# Side-chain replacements in a nanobody against a DUF433 protein

The target was a DUF433 domain-containing protein from the Terrabacteria group. Its site comprised several helices and a short loop, where aliphatic side chains lay among charged ones.

Target sequence: MAISPTMDALIEQNSKLRGGRPLIAGTGTTVRTIVGLYKLGLVPEEIAVQLPHLSLAQIYAGLTYYHLHVDAVEADILADAEAQLMAQASQTNDAR

Starting nanobody sequence: QLQLVESGGGLVQAGGSMRLSCAASGFIGNFHMGWHRQAPGKQRELVAKIYIEWTVYDDSVKGRFTISRDNTKNTVYLQMNSLKVEDTAVYYCAAGPAGRGSRPKYWGQGTQVTVSS

Every structure and binding outcome came from computational prediction, not measurement. Residues were numbered sequentially along each chain, without an antibody scheme. Each mutant was made from the best nanobody so far, called the baseline, and compared with it. Replaced residues always belonged to the binder, whose three binding loops are CDR1, CDR2 and CDR3.

## His32Val and Arg100Pro

His32 in CDR1 grazed target Lys39, and Arg100 in CDR3 rested on target Tyr38. In the model, His32Val with Arg100Pro appeared to improve binding greatly, and this mutant became the baseline. Val32 packed against target Leu40, while Pro100 kept the tyrosine contact. A new hydrophobic contact and a stiffer loop may have helped, though their shares were not separated.

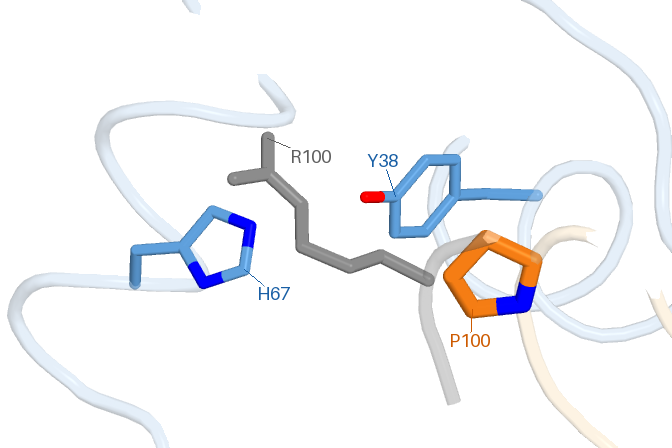
Arg100Pro near target Tyr38 and His67, with the old side chain gray, the new one orange and target residues blue. Throughout, dashed lines are the polar contacts of just the one model drawn; the text goes by what most predictions agree on, which may be fewer bonds.

## Ile52Tyr and Trp54Phe

In CDR2, Ile52 touched target Ile77, and Trp54 covered target Arg32, Thr33, Gly36 and Leu37. According to the prediction, Ile52Tyr with Trp54Phe made the binder no better or worse at holding the target, so the baseline stood. Tyr52 added target Leu78 and Ala81, while Phe54 exchanged target Thr33 and Leu37 for Leu40 and Ile77. Gains and losses possibly cancelled.

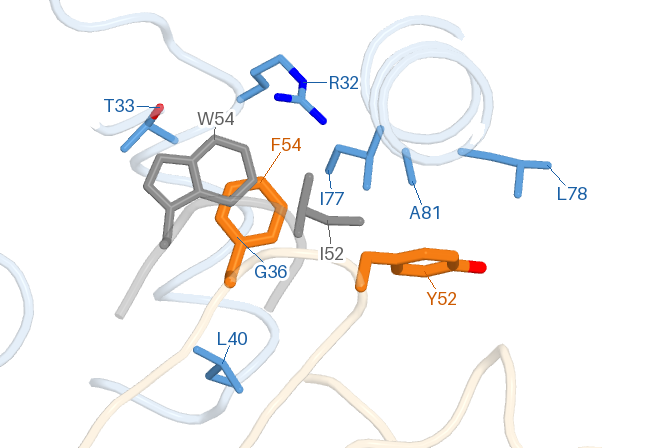
Trp54Phe and Ile52Tyr near target Arg32, Gly36, Ile77 and Ala81.

## Tyr51Leu and Val56Met

Tyr51 in CDR2 lay against target Gly36, Lys39, Leu40 and Ile77, and Val56 against target Leu42. In the modelled complex, Tyr51Leu with Val56Met was a strongly affinity-reducing change and was discarded. Met56 kept its partner, but Leu51 lost target Gly36 and Ile77, suggesting that leucine could not span the surface covered by the ring.

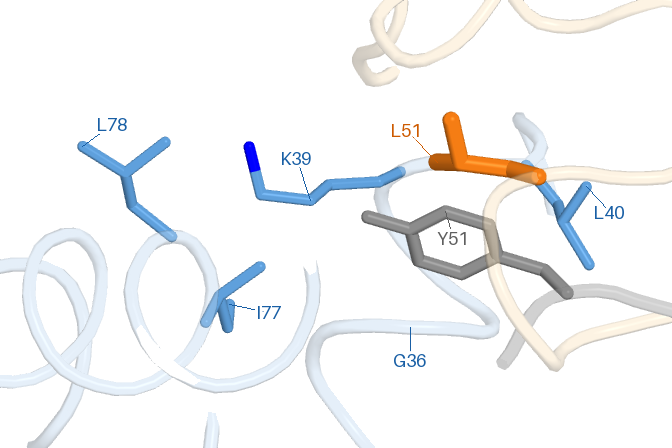
Tyr51Leu near target Gly36, Lys39, Leu40 and Ile77.

## Ala98Asp and Gly99Arg

Both CDR3 residues met target Lys39, Ala98 by packing and Gly99 through a hydrogen bond between backbones. In predicted binding, Ala98Asp with Gly99Arg was neither a gain nor a loss, and was not kept. Asp98 formed a salt bridge and a backbone hydrogen bond with that lysine but approached target Glu74. This repulsion and the lost bond at position 99 may have offset the attraction.

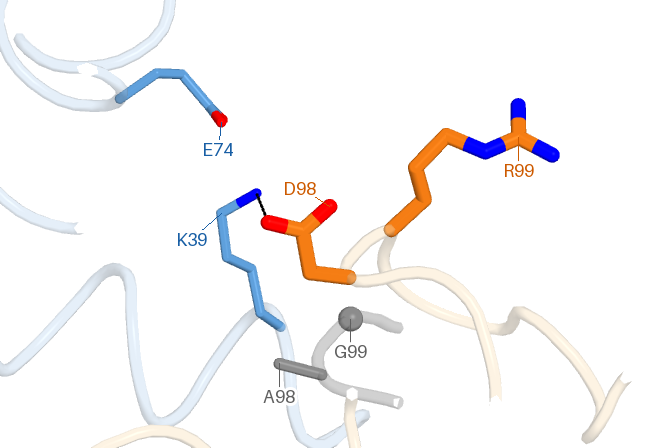
Ala98Asp and Gly99Arg beside target Lys39 and Glu74.

## Met33Val and Val56Met

Met33 in CDR1 had no lasting target contact, while Val56 touched target Leu42. For Met33Val with Val56Met, predicted affinity rose, and both entered the baseline. Val33 still lacked a steady partner and Met56 stayed on the leucine, but binder Asn30, Thr55 and Thr72 gained contacts with target Leu78, Gln50 and Gln88, respectively. The loops may have settled differently, through either replacement.

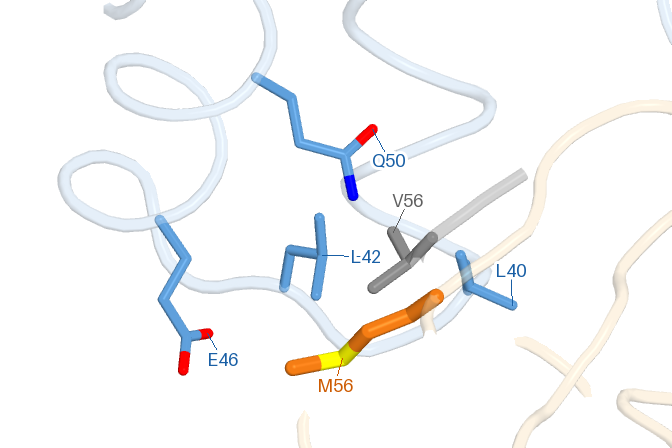
Val56Met near target Leu40, Leu42, Glu46 and Gln50.

## Asn30Gln

Asn30 in CDR1 leaned on target Leu78. The Asn30Gln mutant's computed affinity was maintained, and the baseline was unchanged. The longer amide reached the same leucine, so its extra methylene apparently offered little.

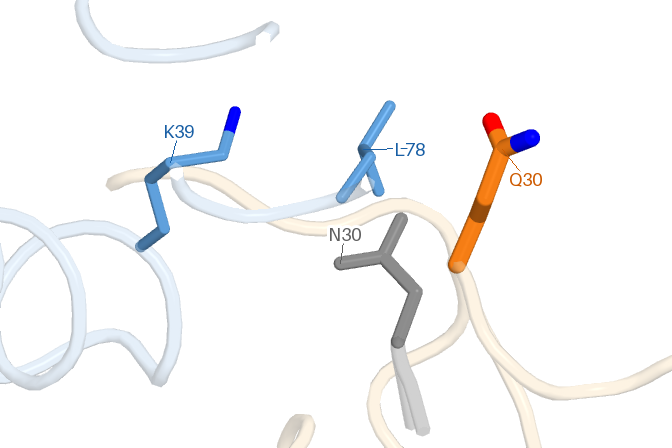
Asn30Gln beside target Lys39 and Leu78.

## Gly29Leu

Gly29 in CDR1 only brushed target Leu78. Gly29Leu appeared to improve modelled binding and was carried forward. Leu29 nestled against target Leu78 and Ala81, and binder Tyr51 gained a hydrogen bond to target Lys39. The leucine probably covered nonpolar helix surface that glycine, having no side chain, had left exposed.

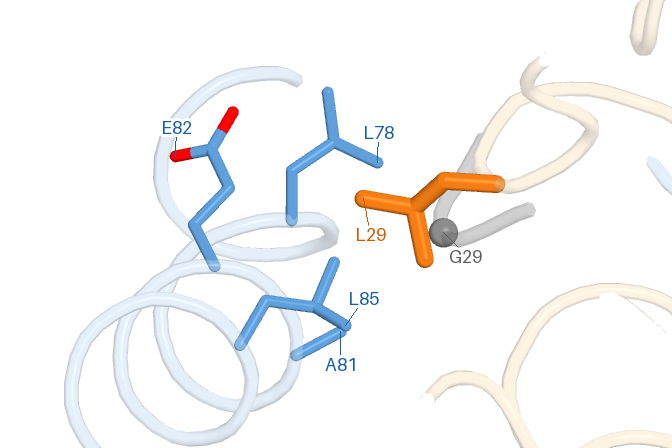
Gly29Leu near target Leu78, Ala81, Glu82 and Leu85.

## Tyr51Arg and Met56His

Tyr51 now combined its packing with the bond to target Lys39, and Met56 touched target Leu42. According to the prediction, Tyr51Arg with Met56His made the binder far worse at holding the target, and both were dropped. His56 added a hydrogen bond to target Gln50, but Arg51 retained only target Leu40. A flexible cation probably suited this largely nonpolar patch beside a lysine poorly.

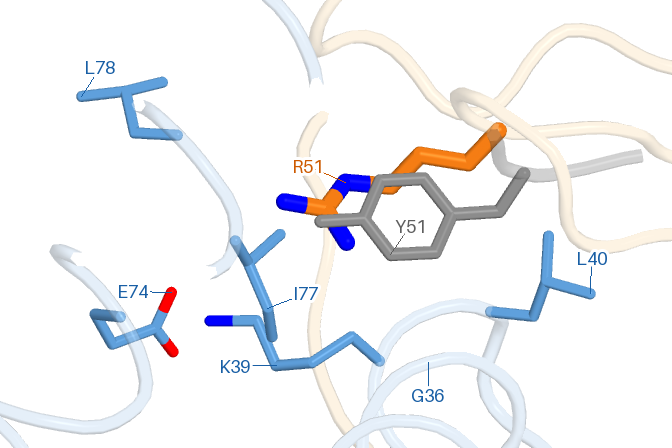
Tyr51Arg near target Lys39, Leu40, Glu74 and Ile77.

## Val32Phe and Lys49Tyr

Val32 and the CDR2 residue Lys49 both touched target Leu40, the lysine also hydrogen-bonding to its backbone. For the computed complex, Val32Phe with Lys49Tyr was a sharply affinity-reducing change and was set aside. The mutant could not be placed reliably on the target, so crowding by the two rings remained a conjecture.

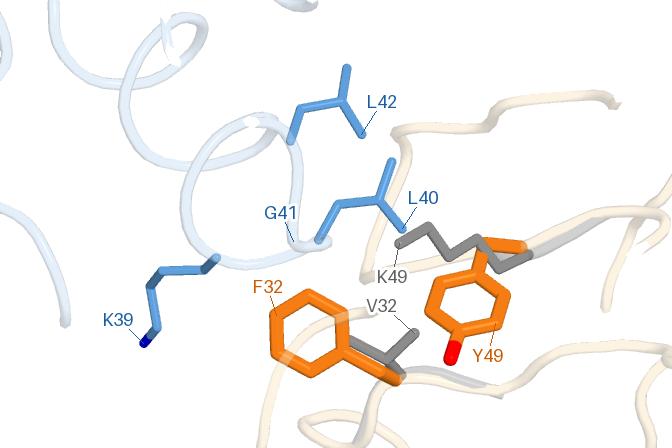
Val32Phe and Lys49Tyr, laid onto the baseline's pose, near target Lys39, Leu40, Gly41 and Leu42.

## Pro100Lys and Ser102Thr

In CDR3, Pro100 rested on target Tyr38, and Ser102 skimmed target Lys39. In terms of expected binding, Pro100Lys with Ser102Thr was neither a gain nor a loss, leaving the baseline in place. Lys100 found no stable partner, and Thr102 only grazed target Leu40 and Gly41. The tyrosine contact therefore seemed dispensable.

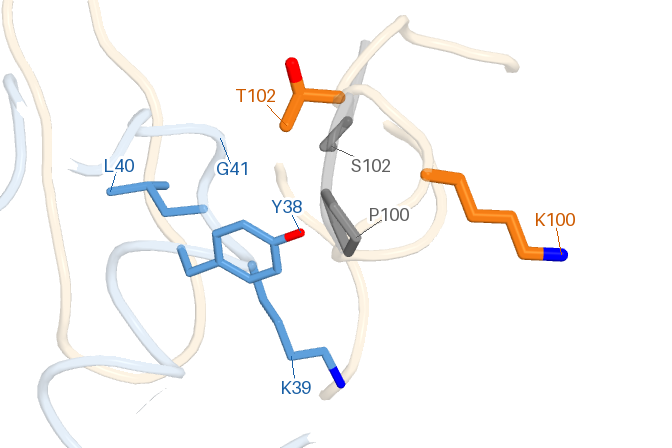
Ser102Thr and Pro100Lys near target Tyr38, Lys39, Leu40 and Gly41.

## Val32Pro and Glu53Asp

Val32 touched target Leu40, and Glu53 in CDR2 formed a salt bridge with target Arg32. For Val32Pro with Glu53Asp, predicted affinity fell steeply, and neither was retained. Both interactions disappeared. Aspartate may have been too short to reach the arginine, and proline may have distorted the CDR1 backbone.

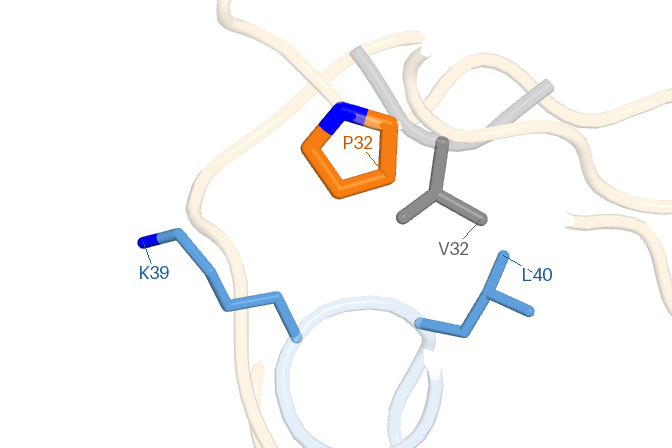
Val32Pro beside target Lys39 and Leu40.

## Asn30Ser and Tyr51Val

Asn30 contacted target Leu78, while Tyr51 stretched from target Gly36, Lys39 and Leu40 to Ile77. With Asn30Ser and Tyr51Val, the mutant's modelled affinity decreased greatly, and the baseline stood. The binder shifted, Ser30 had no steady contact, and Val51 kept only its packing against target Lys39 and Leu40. The smaller side chains probably could not anchor the original pose.

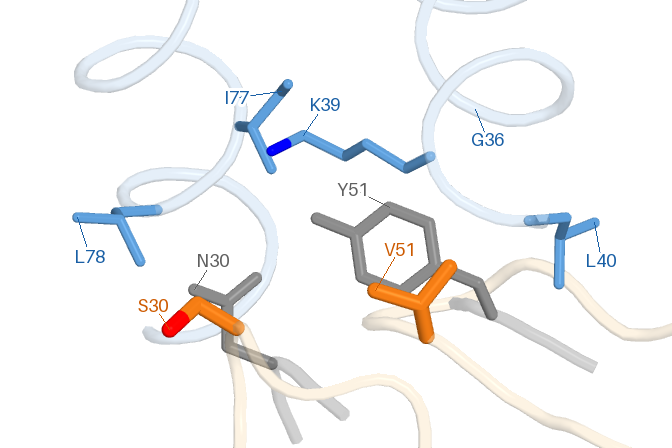
Tyr51Val and Asn30Ser near target Gly36, Lys39, Leu40, Ile77 and Leu78.

## Asn30Asp and Pro100Arg

Asn30 lay on target Leu78, and Pro100 on target Tyr38. Asn30Asp with Pro100Arg appeared to have no real effect on predicted binding and was not adopted. Both contacts survived the added charges. Since restoring arginine seemed to cost little, His32Val may have supplied more of the first mutant's gain.

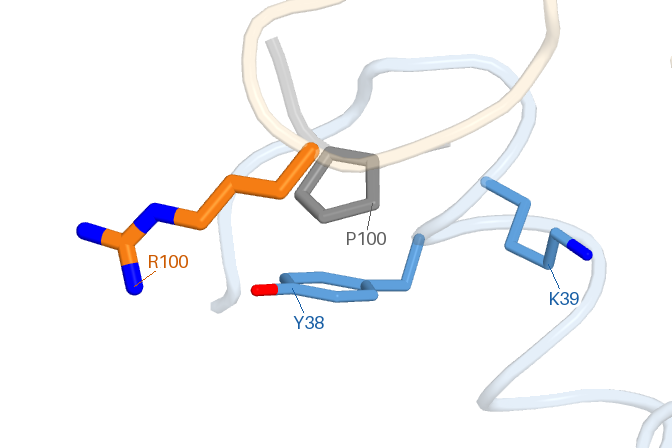
Pro100Arg beside target Tyr38 and Lys39.

## Tyr51Phe and Gly99Ala

Tyr51 and Gly99 each hydrogen-bonded to target Lys39. In computed binding, Tyr51Phe with Gly99Ala was a step backward from the baseline and was discarded. Ala99 preserved the backbone bond, whereas Phe51 kept the ring's packing but lost its hydrogen bond. The missing hydroxyl was a plausible cause, although alanine's effect was not isolated and binder Leu29 also lost target Leu78.

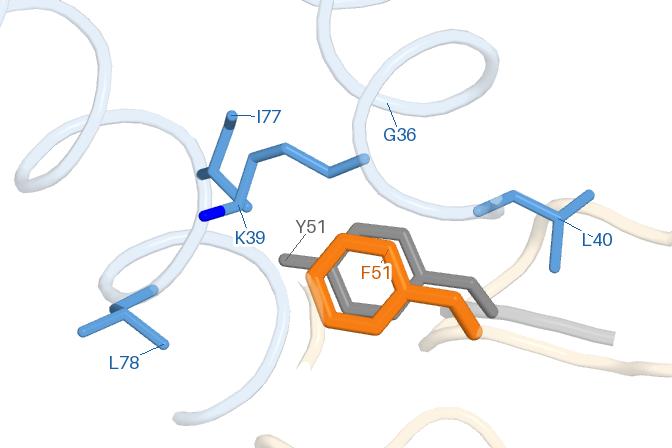
Tyr51Phe near target Gly36, Lys39, Leu40 and Ile77.

## Lys49Val and Trp54Glu

Lys49 bonded to the backbone of target Leu40, and Trp54 covered target Arg32, Thr33, Gly36, Leu37 and Ile77. In the predicted complex, Lys49Val with Trp54Glu was a severely affinity-reducing change and was dropped. No trustworthy binding orientation emerged. Valine's inability to donate a side-chain hydrogen bond and the loss of the broad indole could each have contributed.

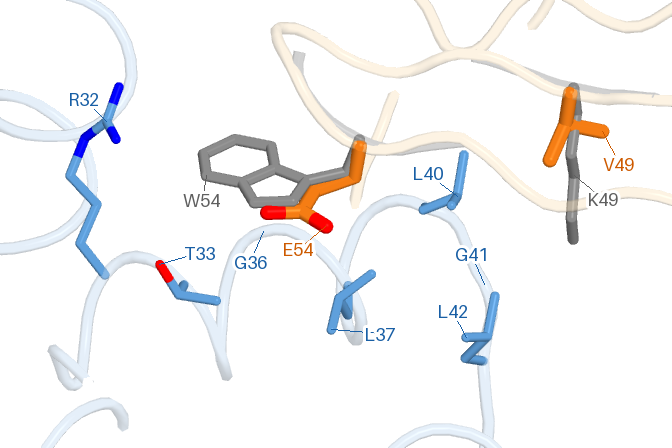
Trp54Glu and Lys49Val, laid onto the baseline's pose, near target Arg32, Gly36, Leu37 and Leu40.

## Leu29Tyr and Thr55Tyr

Leu29 touched target Leu78 and Ala81, and the backbone of Thr55 in CDR2 bonded to target Gln50. In terms of predicted binding, Leu29Tyr with Thr55Tyr was a setback, so the baseline remained. Tyr29 traded target Leu78 for a hydrogen bond to target Gln84, and Tyr55 lost the backbone bond. The bulky rings may also have displaced binder Tyr51, which lost target Ile77 and its bond to target Lys39.

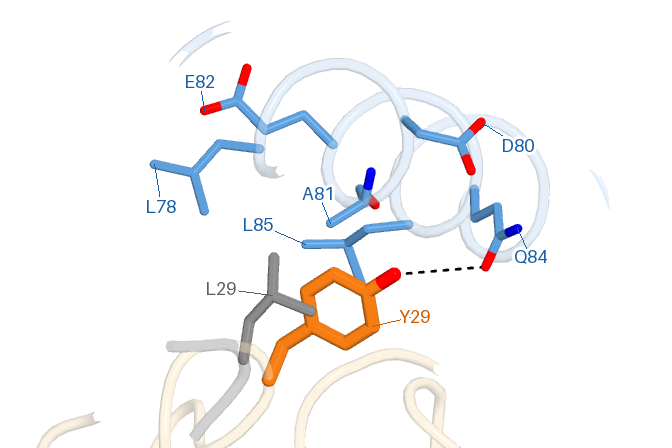
Leu29Tyr near target Leu78, Ala81, Gln84 and Leu85.

## Tyr51Thr

Tyr51 sat against target Gly36, Lys39, Leu40 and Ile77. For Tyr51Thr, expected affinity fell far below the baseline, and tyrosine was kept. The model gave no dependable placement from which to read contacts. As a single replacement, however, it isolated this position's importance, probably because threonine's hydroxyl came without the ring's reach or surface.

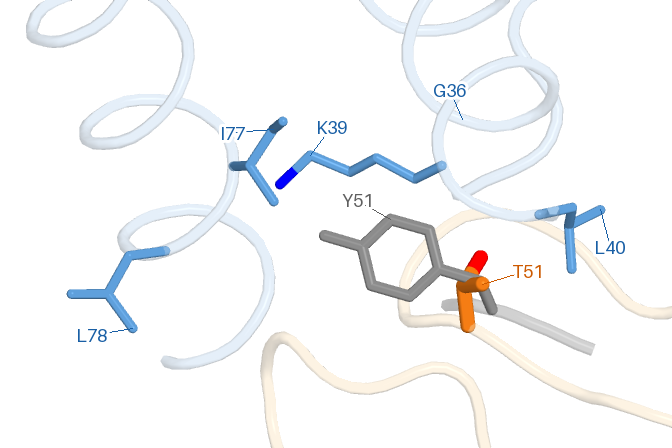
Tyr51Thr near target Gly36, Lys39, Leu40 and Ile77.

## Met56Val and Pro100Arg

Met56 touched target Leu42, and Pro100 target Tyr38. With Met56Val and Pro100Arg, the mutant's predicted affinity was maintained, and the baseline stayed. Val56 reached target Leu40 and Leu42, and Arg100 kept the tyrosine contact. This tolerance hinted that Met33Val had mattered in the earlier gain, although it was never tested alone.

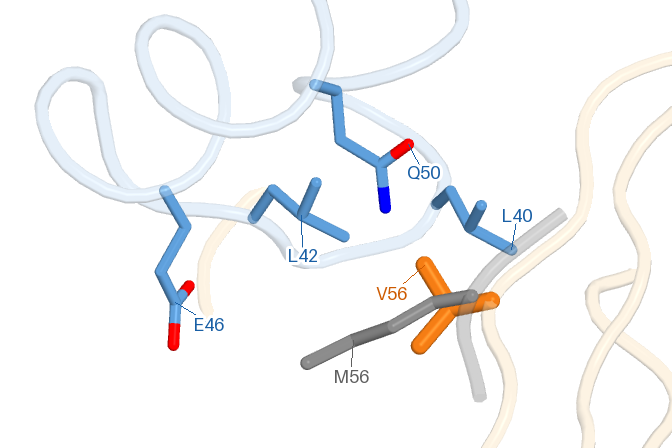
Met56Val near target Leu40, Leu42, Glu46 and Gln50.

## Lys49Arg

Lys49 lay against target Leu40 and bonded to its backbone. Lys49Arg appeared to leave modelled binding about the same and was not adopted. Arginine lost the packing but kept the hydrogen bond, suggesting that either long, cationic donor could serve.

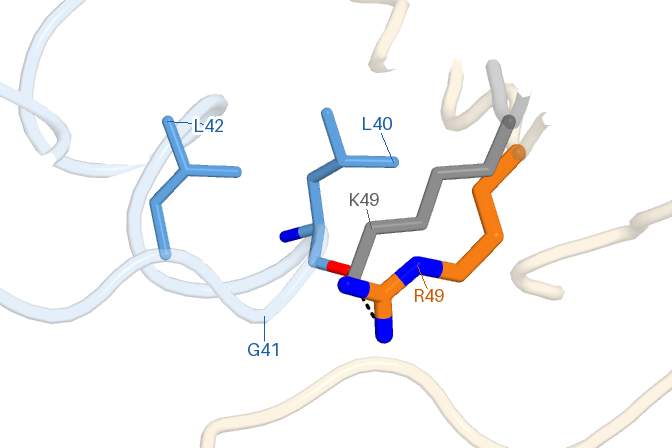
Lys49Arg beside target Leu40, Gly41 and Leu42.

## What the predictions favored

The best design was the baseline established by Gly29Leu, which also carried His32Val, Met33Val, Val56Met and Arg100Pro. Its interface was modelled confidently, and its predicted binding was far better than that of the starting nanobody.

Final sequence: QLQLVESGGGLVQAGGSMRLSCAASGFILNFVVGWHRQAPGKQRELVAKIYIEWTMYDDSVKGRFTISRDNTKNTVYLQMNSLKVEDTAVYYCAAGPAGPGSRPKYWGQGTQVTVSS

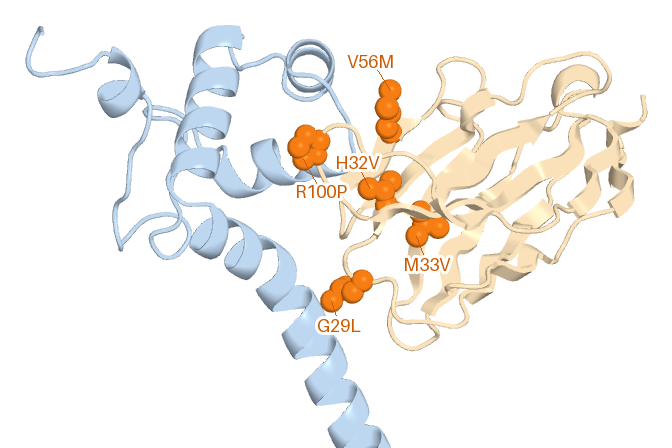
The final complex, with the target pale blue, the binder pale orange and side chains that differ from the start as orange spheres.

The predictions favored an interface centred on CDR2. The clearest preference was tyrosine at binder position 51, covering target Gly36, Leu40 and Ile77 while bonding to target Lys39. Evidence mostly from paired replacements supported a long donor at position 49 for the backbone of target Leu40, glutamate at 53 for target Arg32, and an aromatic ring at 54. In CDR1, the favored residues were aliphatic: Leu29 against target Leu78 and Ala81, Val32 against target Leu40, and perhaps Val33 acting indirectly.

Binder positions 30 and 100 tolerated varied chemistry, and 56 accepted valine or methionine. The predictions disfavored every mutant lacking Tyr51, along with pairs that put rings at 32 and 49 or at 29 and 55, combined proline at 32 with a shorter acid at 53, or removed both the donor at 49 and the ring at 54.